The binder, a nanobody, covers a largely helical face of a carrier domain-containing protein from Actinomycetes, where exposed hydrophobic side chains lie among acidic residues and arginines. All structures and binding outcomes here come from computation, not measurement.

Target sequence: MTDVGVPGRGELARIIREAVSDVLGTDPEEIEETTDLRAEFRIDSLELMDIGARLETALRVALPVSDLTEAVTVGEAIDLVLSRLERPA

Starting nanobody: QVQLVESGGGLVQAGGSLRLSCAASGITIGSYSMGWYRQAPGKERELVAGITRYRGSTYYADSVKGRFTISRDNAKNTVYLQMNSLKPEDTAVYYCAALSNVSGRVDYWGQGTQVTVSS

Co-folded model of the target and the binder:
């Protein structure tokens, strides 16, 4: 069953890259699915909260910071958010 | 060598104001989210205010919201905490911090500056 209004993975990836790039001050093109934000950008907990808040607004979904910290790479974050949109907790 | 040096602490009457400064050397503060923590005797150190490195989004603990303001001056490599309407409960050692990754760790701490609010 396809949930109406759930973006495809490609569109979700674009939304996540834009949120990350806005907070980190980088070009979205520098953010790849294999990017490890902690290792490559030294992202901190305040920045992650800011990214999460931006995504919650854009996608109308609850994204606790604890969930986002489970992902190591951007690709894992995309998959986590997608699963939340398809199976809201 | 990284140093964060706090200043501006002291003794103040309740209802008064203080402005804390944190002068940094060895790092560029614009490359870090910066925070002010405080620790009262017998209590754990708590984050009071924070500012994100690129966008400057701010965070405040509920106990200080509306009374404290974090800011920074990248040209002077300095972070500030304006503390208004001070209460005896604000008495603590205040620490400047450069935040680490999402684990909640702090990469660098200052030595701390004492703020004492008398009734």
């Amino acid at each position: 069953m396809t949930d109406v209004g759930v973006p495809g993975r490609g569109e979700l990836a674009r939304i996540i890259r834009e949120a990350v790039s806005d907070v980190l001050g980088t070009d979205p093109e520098e953010i790849e699915e294999t990017t490890d934000l902690r290792a490559e950008f030294r992202i901190d907990s305040l920045e992650l909260m800011d990214i999460g808040a931006r995504l919650e607004t854009a996608l109308r979904v609850a994204l606790p910071v604890s969930d986002l910290t489970e992902a190591v790479t951007v690709g894992e974050a995309i998959d986590l958010v997608l699963s939340r949109l398809e199976r809201p907790a | 060598q990284v140093q964060l040096v706090e200043s501006g602490g002291g003794l103040v009457q309740a209802g008064g104001s203080l402005r804390l400064s944190c002068a940094a050397s060895g790092i560029t503060i614009g490359s870090y989210s910066m925070g002010w923590y405080r620790q009262a005797p017998g209590k754990e150190r708590e984050l009071v205010a924070g500012i994100t490195r690129y966008r400057g989004s701010t965070y405040y603990a509920d106990s200080v919201k509306g009374r404290f303001t974090i800011s920074r001056d990248n040209a002077k490599n300095t972070v500030y905490l304006q503390m208004n309407s001070l209460k005896p409960e604000d008495t603590a050692v205040y620490y400047c911090a450069a935040l680490s990754n999402v684990s909640g760790r702090v990469d660098y701490w200052g030595q701390g500056t004492q703020v004492t609010v008398s009734s």

Numbering is sequential along each chain, with no antibody scheme applied. At the start, the binder's CDR2 loop spans the target from Asp22 to Asp50, while Ser33 of CDR1 hydrogen-bonds to target Asp44. Each mutant is built from and compared with the incumbent, the best design so far.

## Mutant 1: S103E

Bottom line on S103E: improved predicted binding. Ser103, in the binder's CDR3, has no lasting contact with the target, whereas glutamate forms a salt bridge with target Arg38. The longer, negatively charged side chain probably helps by reaching a partner that serine leaves unused. This mutant becomes the incumbent.

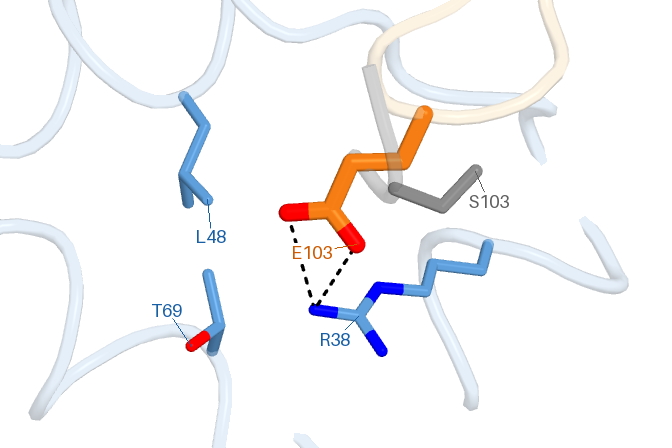
S103E near target Arg38, Leu48 and Thr69, with the old side chain gray, the new one orange and target residues blue. In every panel, a dashed line is a polar contact in that particular model; a bond that most other predictions lack is treated as absent in the text.

## Mutant 2: T52V, S57D, Y59R, E103Q

Basically, T52V, S57D, Y59R and E103Q together push predicted binding far downward. The mutant cannot be placed reliably on the target. In the incumbent, Thr52 rests against target Leu46 and Glu47, Ser57 hydrogen-bonds to Asp50, Tyr59 covers Leu46 and Met49, and Glu103 pairs with Arg38. An aspartate facing Asp50 could be repelled, and glutamine cannot form a salt bridge, but no edit can be singled out. The incumbent stays.

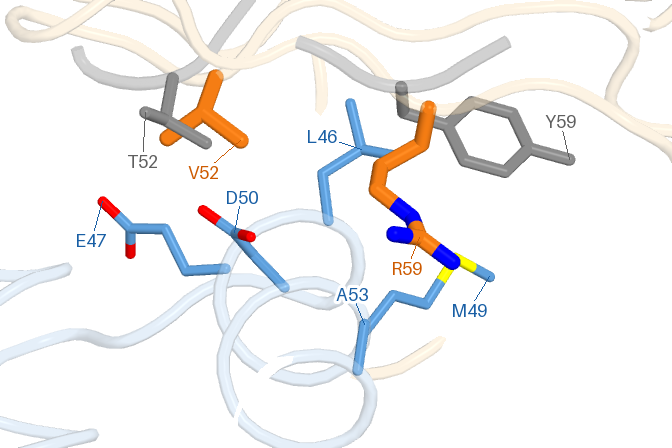
T52V and Y59R beside target Leu46, Glu47, Met49, Asp50 and Ala53.

## Mutant 3: L99D

Quick pass on L99D: seems to hurt predicted binding badly. The binder's Leu99, in CDR3, lies against target Leu46, and with aspartate there no dependable binding geometry emerges. The edit trades a hydrophobic contact for a negative charge near target Asp44, and both changes are likely costly. Leucine stays.

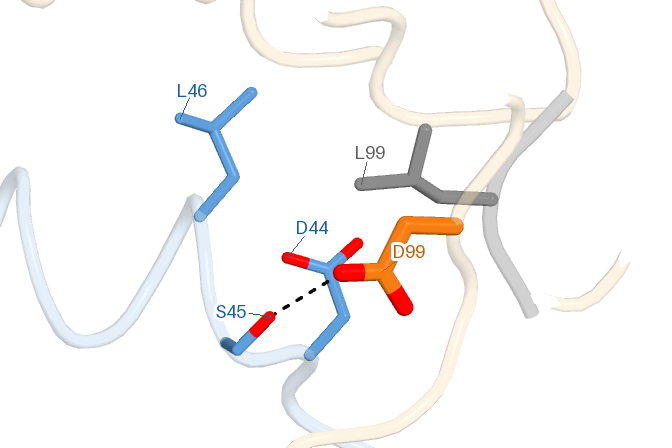
L99D beside target Asp44, Ser45 and Leu46.

## Mutant 4: Y54R

Bottom line on Y54R: predicted binding essentially unaffected. The binder's Tyr54, in CDR2, leans on target Leu24. Arginine keeps that contact and adds a hydrogen bond to the Phe41 backbone and a salt bridge with Glu47. Nearby, binder Arg53 loses its packing against Glu47, and Arg55 trades packing against Asp22 for Gly25. The gains and losses may cancel, and the edit is not adopted.

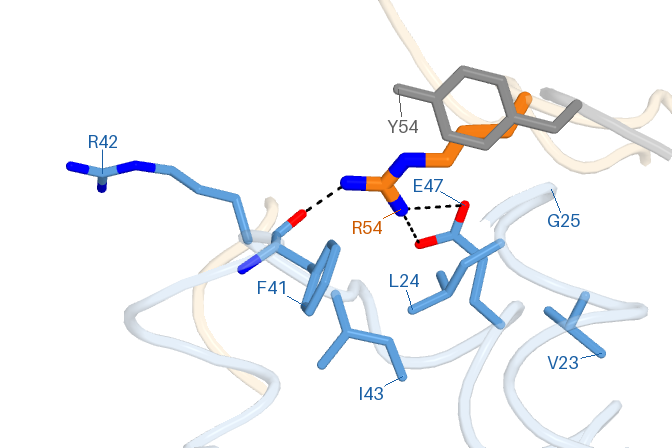
Y54R among target Leu24, Phe41, Glu47 and their neighbours.

## Mutant 5: L99I, S100L, N101P, E103P

Basically, the CDR3 edits L99I, S100L, N101P and E103P push predicted binding nowhere. Ile99 keeps target Leu46 and adds Asp44, while Leu100 only grazes Asp44, as serine does. Pro101 keeps asparagine's contact with Arg42 and also meets Asp44, but Pro103 gives up the Arg38 salt bridge. Binder Arg53 gains a salt bridge with Asp44 and loses its bond to Phe41, and framework Leu47 reaches target Met49. New contacts may offset the lost ones, and the incumbent stands.

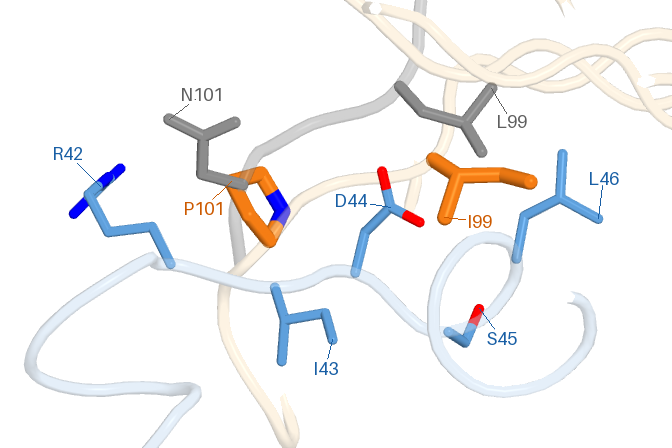
N101P and L99I along the target stretch from Arg42 to Leu46.

## Mutant 6: R55V, G104E

Quick pass on R55V with G104E: seems to help predicted binding. The binder's Arg55, in CDR2, contacts target Asp22 and Val23 and hydrogen-bonds to the Asp22 backbone, but it also sits near the target's positively charged Arg54. Valine keeps just the Val23 contact and removes that possible repulsion. Gly104 brushes target Ser45, and Glu104 has no stable partner. The contacts do not settle which edit helps, and both enter the incumbent.

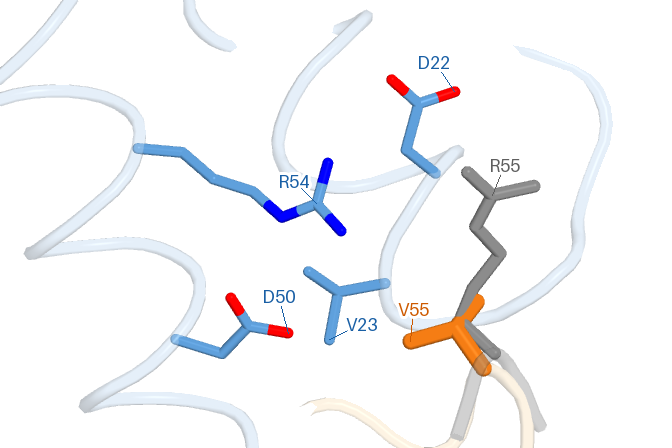
R55V near target Asp22, Val23, Asp50 and Arg54.

## Mutant 7: R53S, Y59D

Bottom line on R53S with Y59D: much poorer predicted binding. The modelled complex is too uncertain to read. In the incumbent, CDR2's Arg53 hydrogen-bonds to the backbone of target Phe41 and Arg42 and forms a salt bridge with Glu47, a network that short, neutral serine is unlikely to reproduce. Asp59 replaces the ring covering target Leu46 and Met49 with a negative charge near Asp50. Either change could be damaging, and neither is kept.

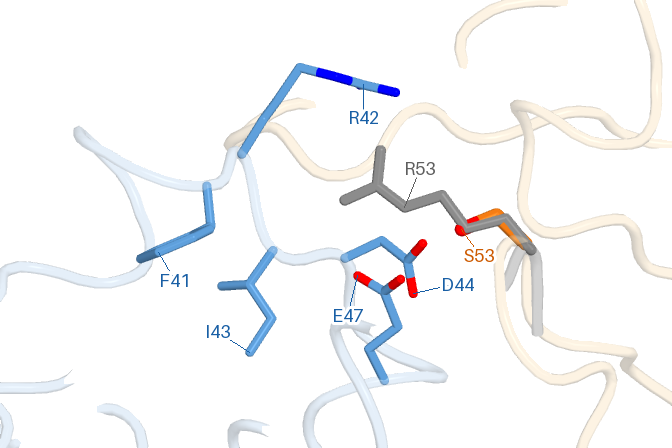
R53S laid onto the earlier design's pose, with target Phe41, Arg42, Asp44 and Glu47.

## Mutant 8: N101P

Basically, N101P pushes predicted binding downward. Asparagine and proline at this CDR3 position both touch target Arg42, so the contacts do not explain the drop. Proline restricts the backbone and lacks an amide hydrogen, which may be a cost here that the accompanying edits mask in mutant 5. Asparagine stays.

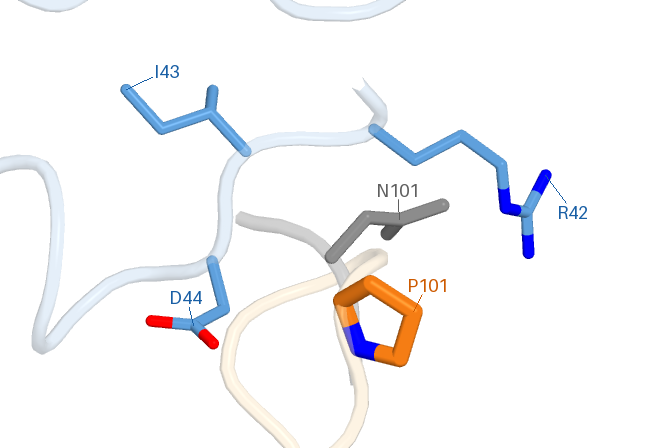
N101P beside target Arg42, Ile43 and Asp44.

## Mutant 9: R53L, Y59L

Quick pass on R53L with Y59L: seems to hurt predicted binding. The binder's Leu53 only skims target Asp44 and Glu47, without arginine's salt bridge or backbone hydrogen bonds. Leu59 keeps target Leu46 but exchanges Met49 for Asp50, and binder Tyr54 gains contact with Glu47. Losing the polar network at position 53 is a plausible cause, though the edits are not separated. The incumbent holds.

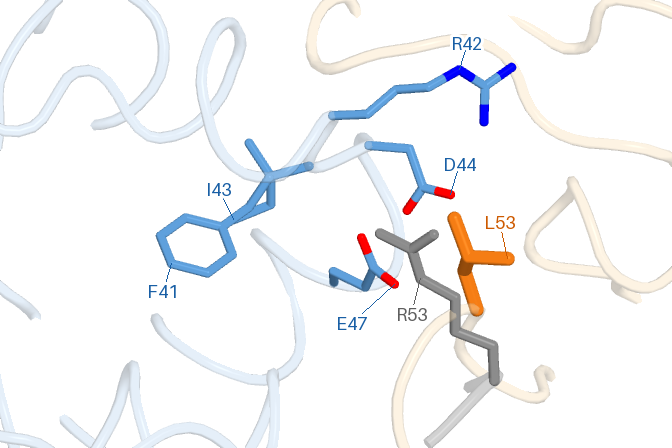
R53L facing target Phe41, Arg42, Asp44 and Glu47.

## Mutant 10: R53K, Y54R, L99I, D107N

Bottom line on R53K, Y54R, L99I and D107N: improved predicted binding. The binder's Lys53 keeps the bond to the target's Arg42 backbone and forms salt bridges with both Asp44 and Glu47. Binder Arg54 takes over the Phe41 backbone bond, pairs with Glu47 and still leans on Leu24. Ile99 touches Asp44 as well as Leu46, while Asn107 loses aspartate's faint contact with Arg42. Elsewhere in CDR3, Val102 reaches target Thr69 and Asn101 leaves Arg42.

Y54R alone is neutral in mutant 4, so arginine may work better beside lysine, or the gain may come from the other edits. All four are carried forward.

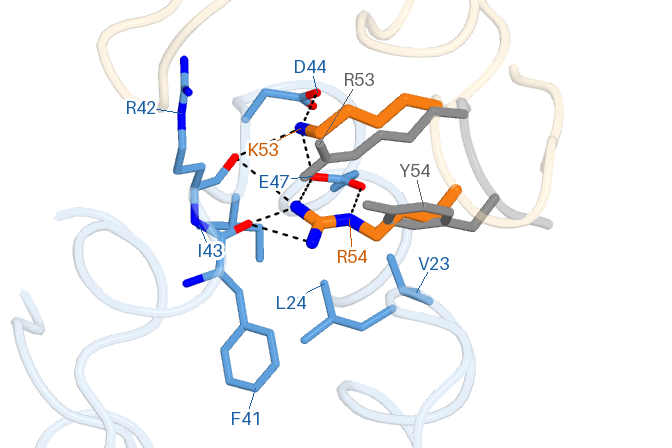
R53K and Y54R with target Leu24, Phe41, Arg42, Asp44 and Glu47.

## Mutant 11: R54Q

Basically, R54Q pushes predicted binding sharply downward. Glutamine at binder position 54 loses the Glu47 salt bridge and the Phe41 backbone bond, and it hardly reaches target Leu24. Tyrosine serves here earlier without a charge, so glutamine's problem may be that it offers neither the ring's packing nor arginine's reach and charge. Arginine stays.

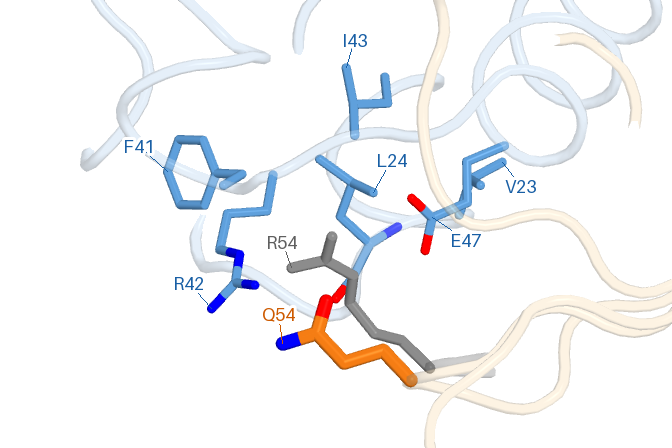
R54Q near target Leu24, Phe41 and Glu47.

## Mutant 12: S57K, I99N

Quick pass on S57K with I99N: seems to hurt predicted binding severely. No trustworthy arrangement of the two proteins results. The incumbent's Ser57 hydrogen-bonds to target Asp50 and Arg54, where a long, positive lysine may crowd the site or repel the arginine. Asn99 puts a polar group where isoleucine meets target Leu46, echoing L99D. The blame cannot be divided, and both edits are dropped.

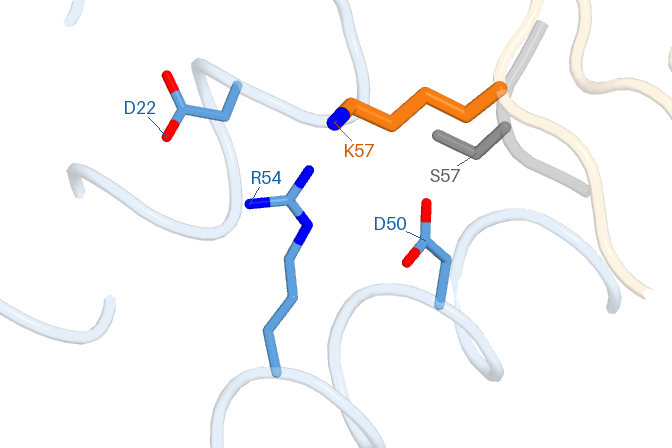
S57K near target Asp22, Asp50 and Arg54.

## Mutant 13: V55R, N101P

Bottom line on V55R with N101P: predicted binding about the same. The binder's Arg55 keeps valine's contact with target Val23, adds Gly25 and regains the Asp22 backbone bond. Asn101 by now hydrogen-bonds to target Ser45 through the backbone, and proline exchanges that for contact with Arg42. Binder Val102 leaves Thr69 and bonds to the Ile43 backbone, while Glu104 pairs with Arg42. These trades appear to balance, so the incumbent remains.

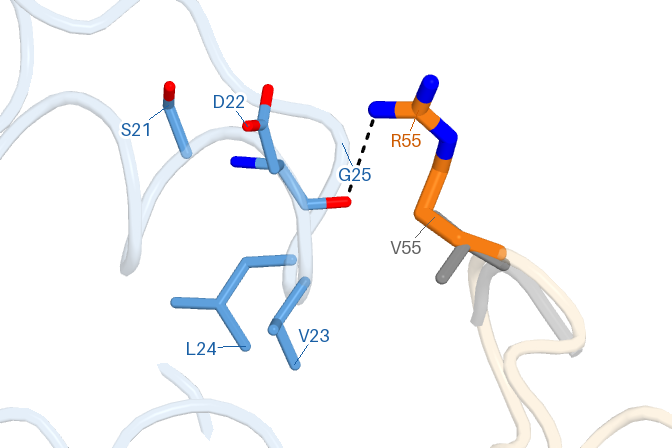
V55R along the target stretch from Ser21 to Gly25.

## Mutant 14: Y59H, S100V

Basically, Y59H and S100V push predicted binding upward. The binder's Tyr59, in CDR2, covers target Leu46 and Met49. Histidine keeps Met49, gives up Leu46, and both touches and hydrogen-bonds to Asp50. Val100, like the serine it replaces, is only in marginal contact with target Asp44. A ring that can both pack and donate a hydrogen bond is the more visible explanation, though it is not tested alone. Both edits join the incumbent.

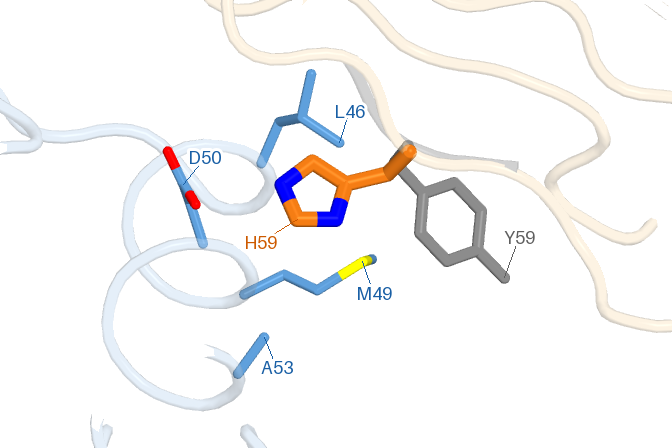
Y59H beside target Leu46, Met49, Asp50 and Ala53.

## Mutant 15: G50L, K53N, R54L, V55W

Quick pass on G50L, K53N, R54L and V55W: seems to hurt predicted binding greatly. The mutant finds no convincing position on the target. These CDR2 edits remove both positive charges serving target Asp44 and Glu47. They also add bulk where binder Gly50 grazes Leu46 and Val55 meets Val23. Lost salt bridges and crowding could both contribute, and the incumbent is unchanged.

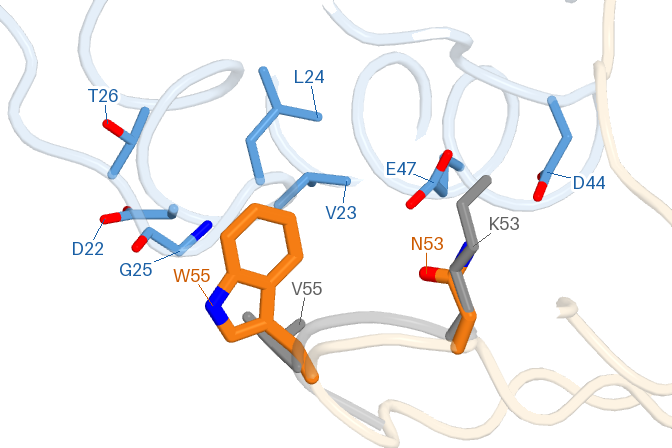
V55W and K53N laid onto the earlier design's pose, with target Asp22, Val23, Leu24, Asp44 and Glu47.

## Mutant 16: I51T, I99V

Bottom line on I51T with I99V: no clear change in predicted binding. At CDR2 position 51, isoleucine and threonine are equally peripheral to target Leu46. The binder's Val99 preserves the contacts with Asp44 and Leu46, and framework Leu47 also reaches Leu46. A smaller hydrophobic residue seems adequate at position 99, but the edits are not adopted.

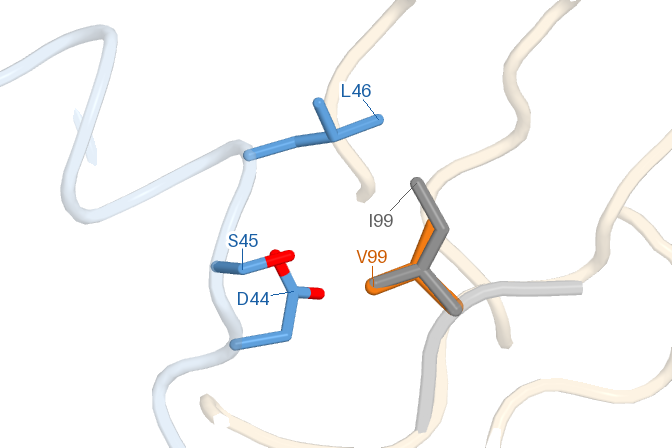
I99V beside target Asp44, Ser45 and Leu46.

## The resulting design

Mutant 14 is the best overall, carrying R53K, Y54R, R55V, Y59H, L99I, S100V, S103E, G104E and D107N. Its predicted binding is far better than the starting design's, although the modelled interface is only moderately certain.

Final sequence: QVQLVESGGGLVQAGGSLRLSCAASGITIGSYSMGWYRQAPGKERELVAGITKRVGSTHYADSVKGRFTISRDNAKNTVYLQMNSLKPEDTAVYYCAAIVNVEERVNYWGQGTQVTVSS

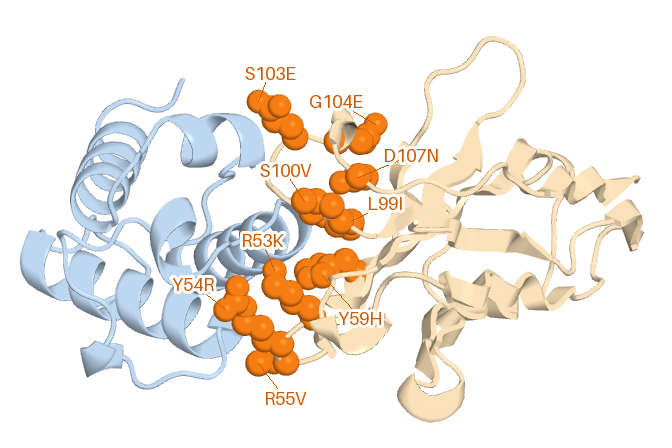
The whole final complex, with the target pale blue, the binder pale orange and side chains that differ from the start as orange spheres.

## What the target wants

The predictions favor long, positive side chains at binder positions 53 and 54, which together engage target Asp44, Glu47 and the backbone of Phe41 and Arg42. Position 54 also needs to cover Leu24. Target Leu46 calls for an aliphatic residue at position 99, whether leucine, isoleucine or valine, supported by binder Ser33 and Thr52. Around target Asp50, the favored arrangement is a small hydrogen-bonding serine at 57 and a histidine at 59 that also covers Met49.

The edges are more flexible. Valine or arginine at binder position 55 can meet target Val23. Glutamate at 103 gives an early predicted gain, though its salt bridge to Arg38 is not among the final design's main contacts.

The predictions argue against aspartate at binder position 99, glutamine at 54 and, less strongly, proline at 101. On the weaker evidence of combined edits, they also discourage a neutral residue at 53, a charged one at 57 or 59, and asparagine at 99.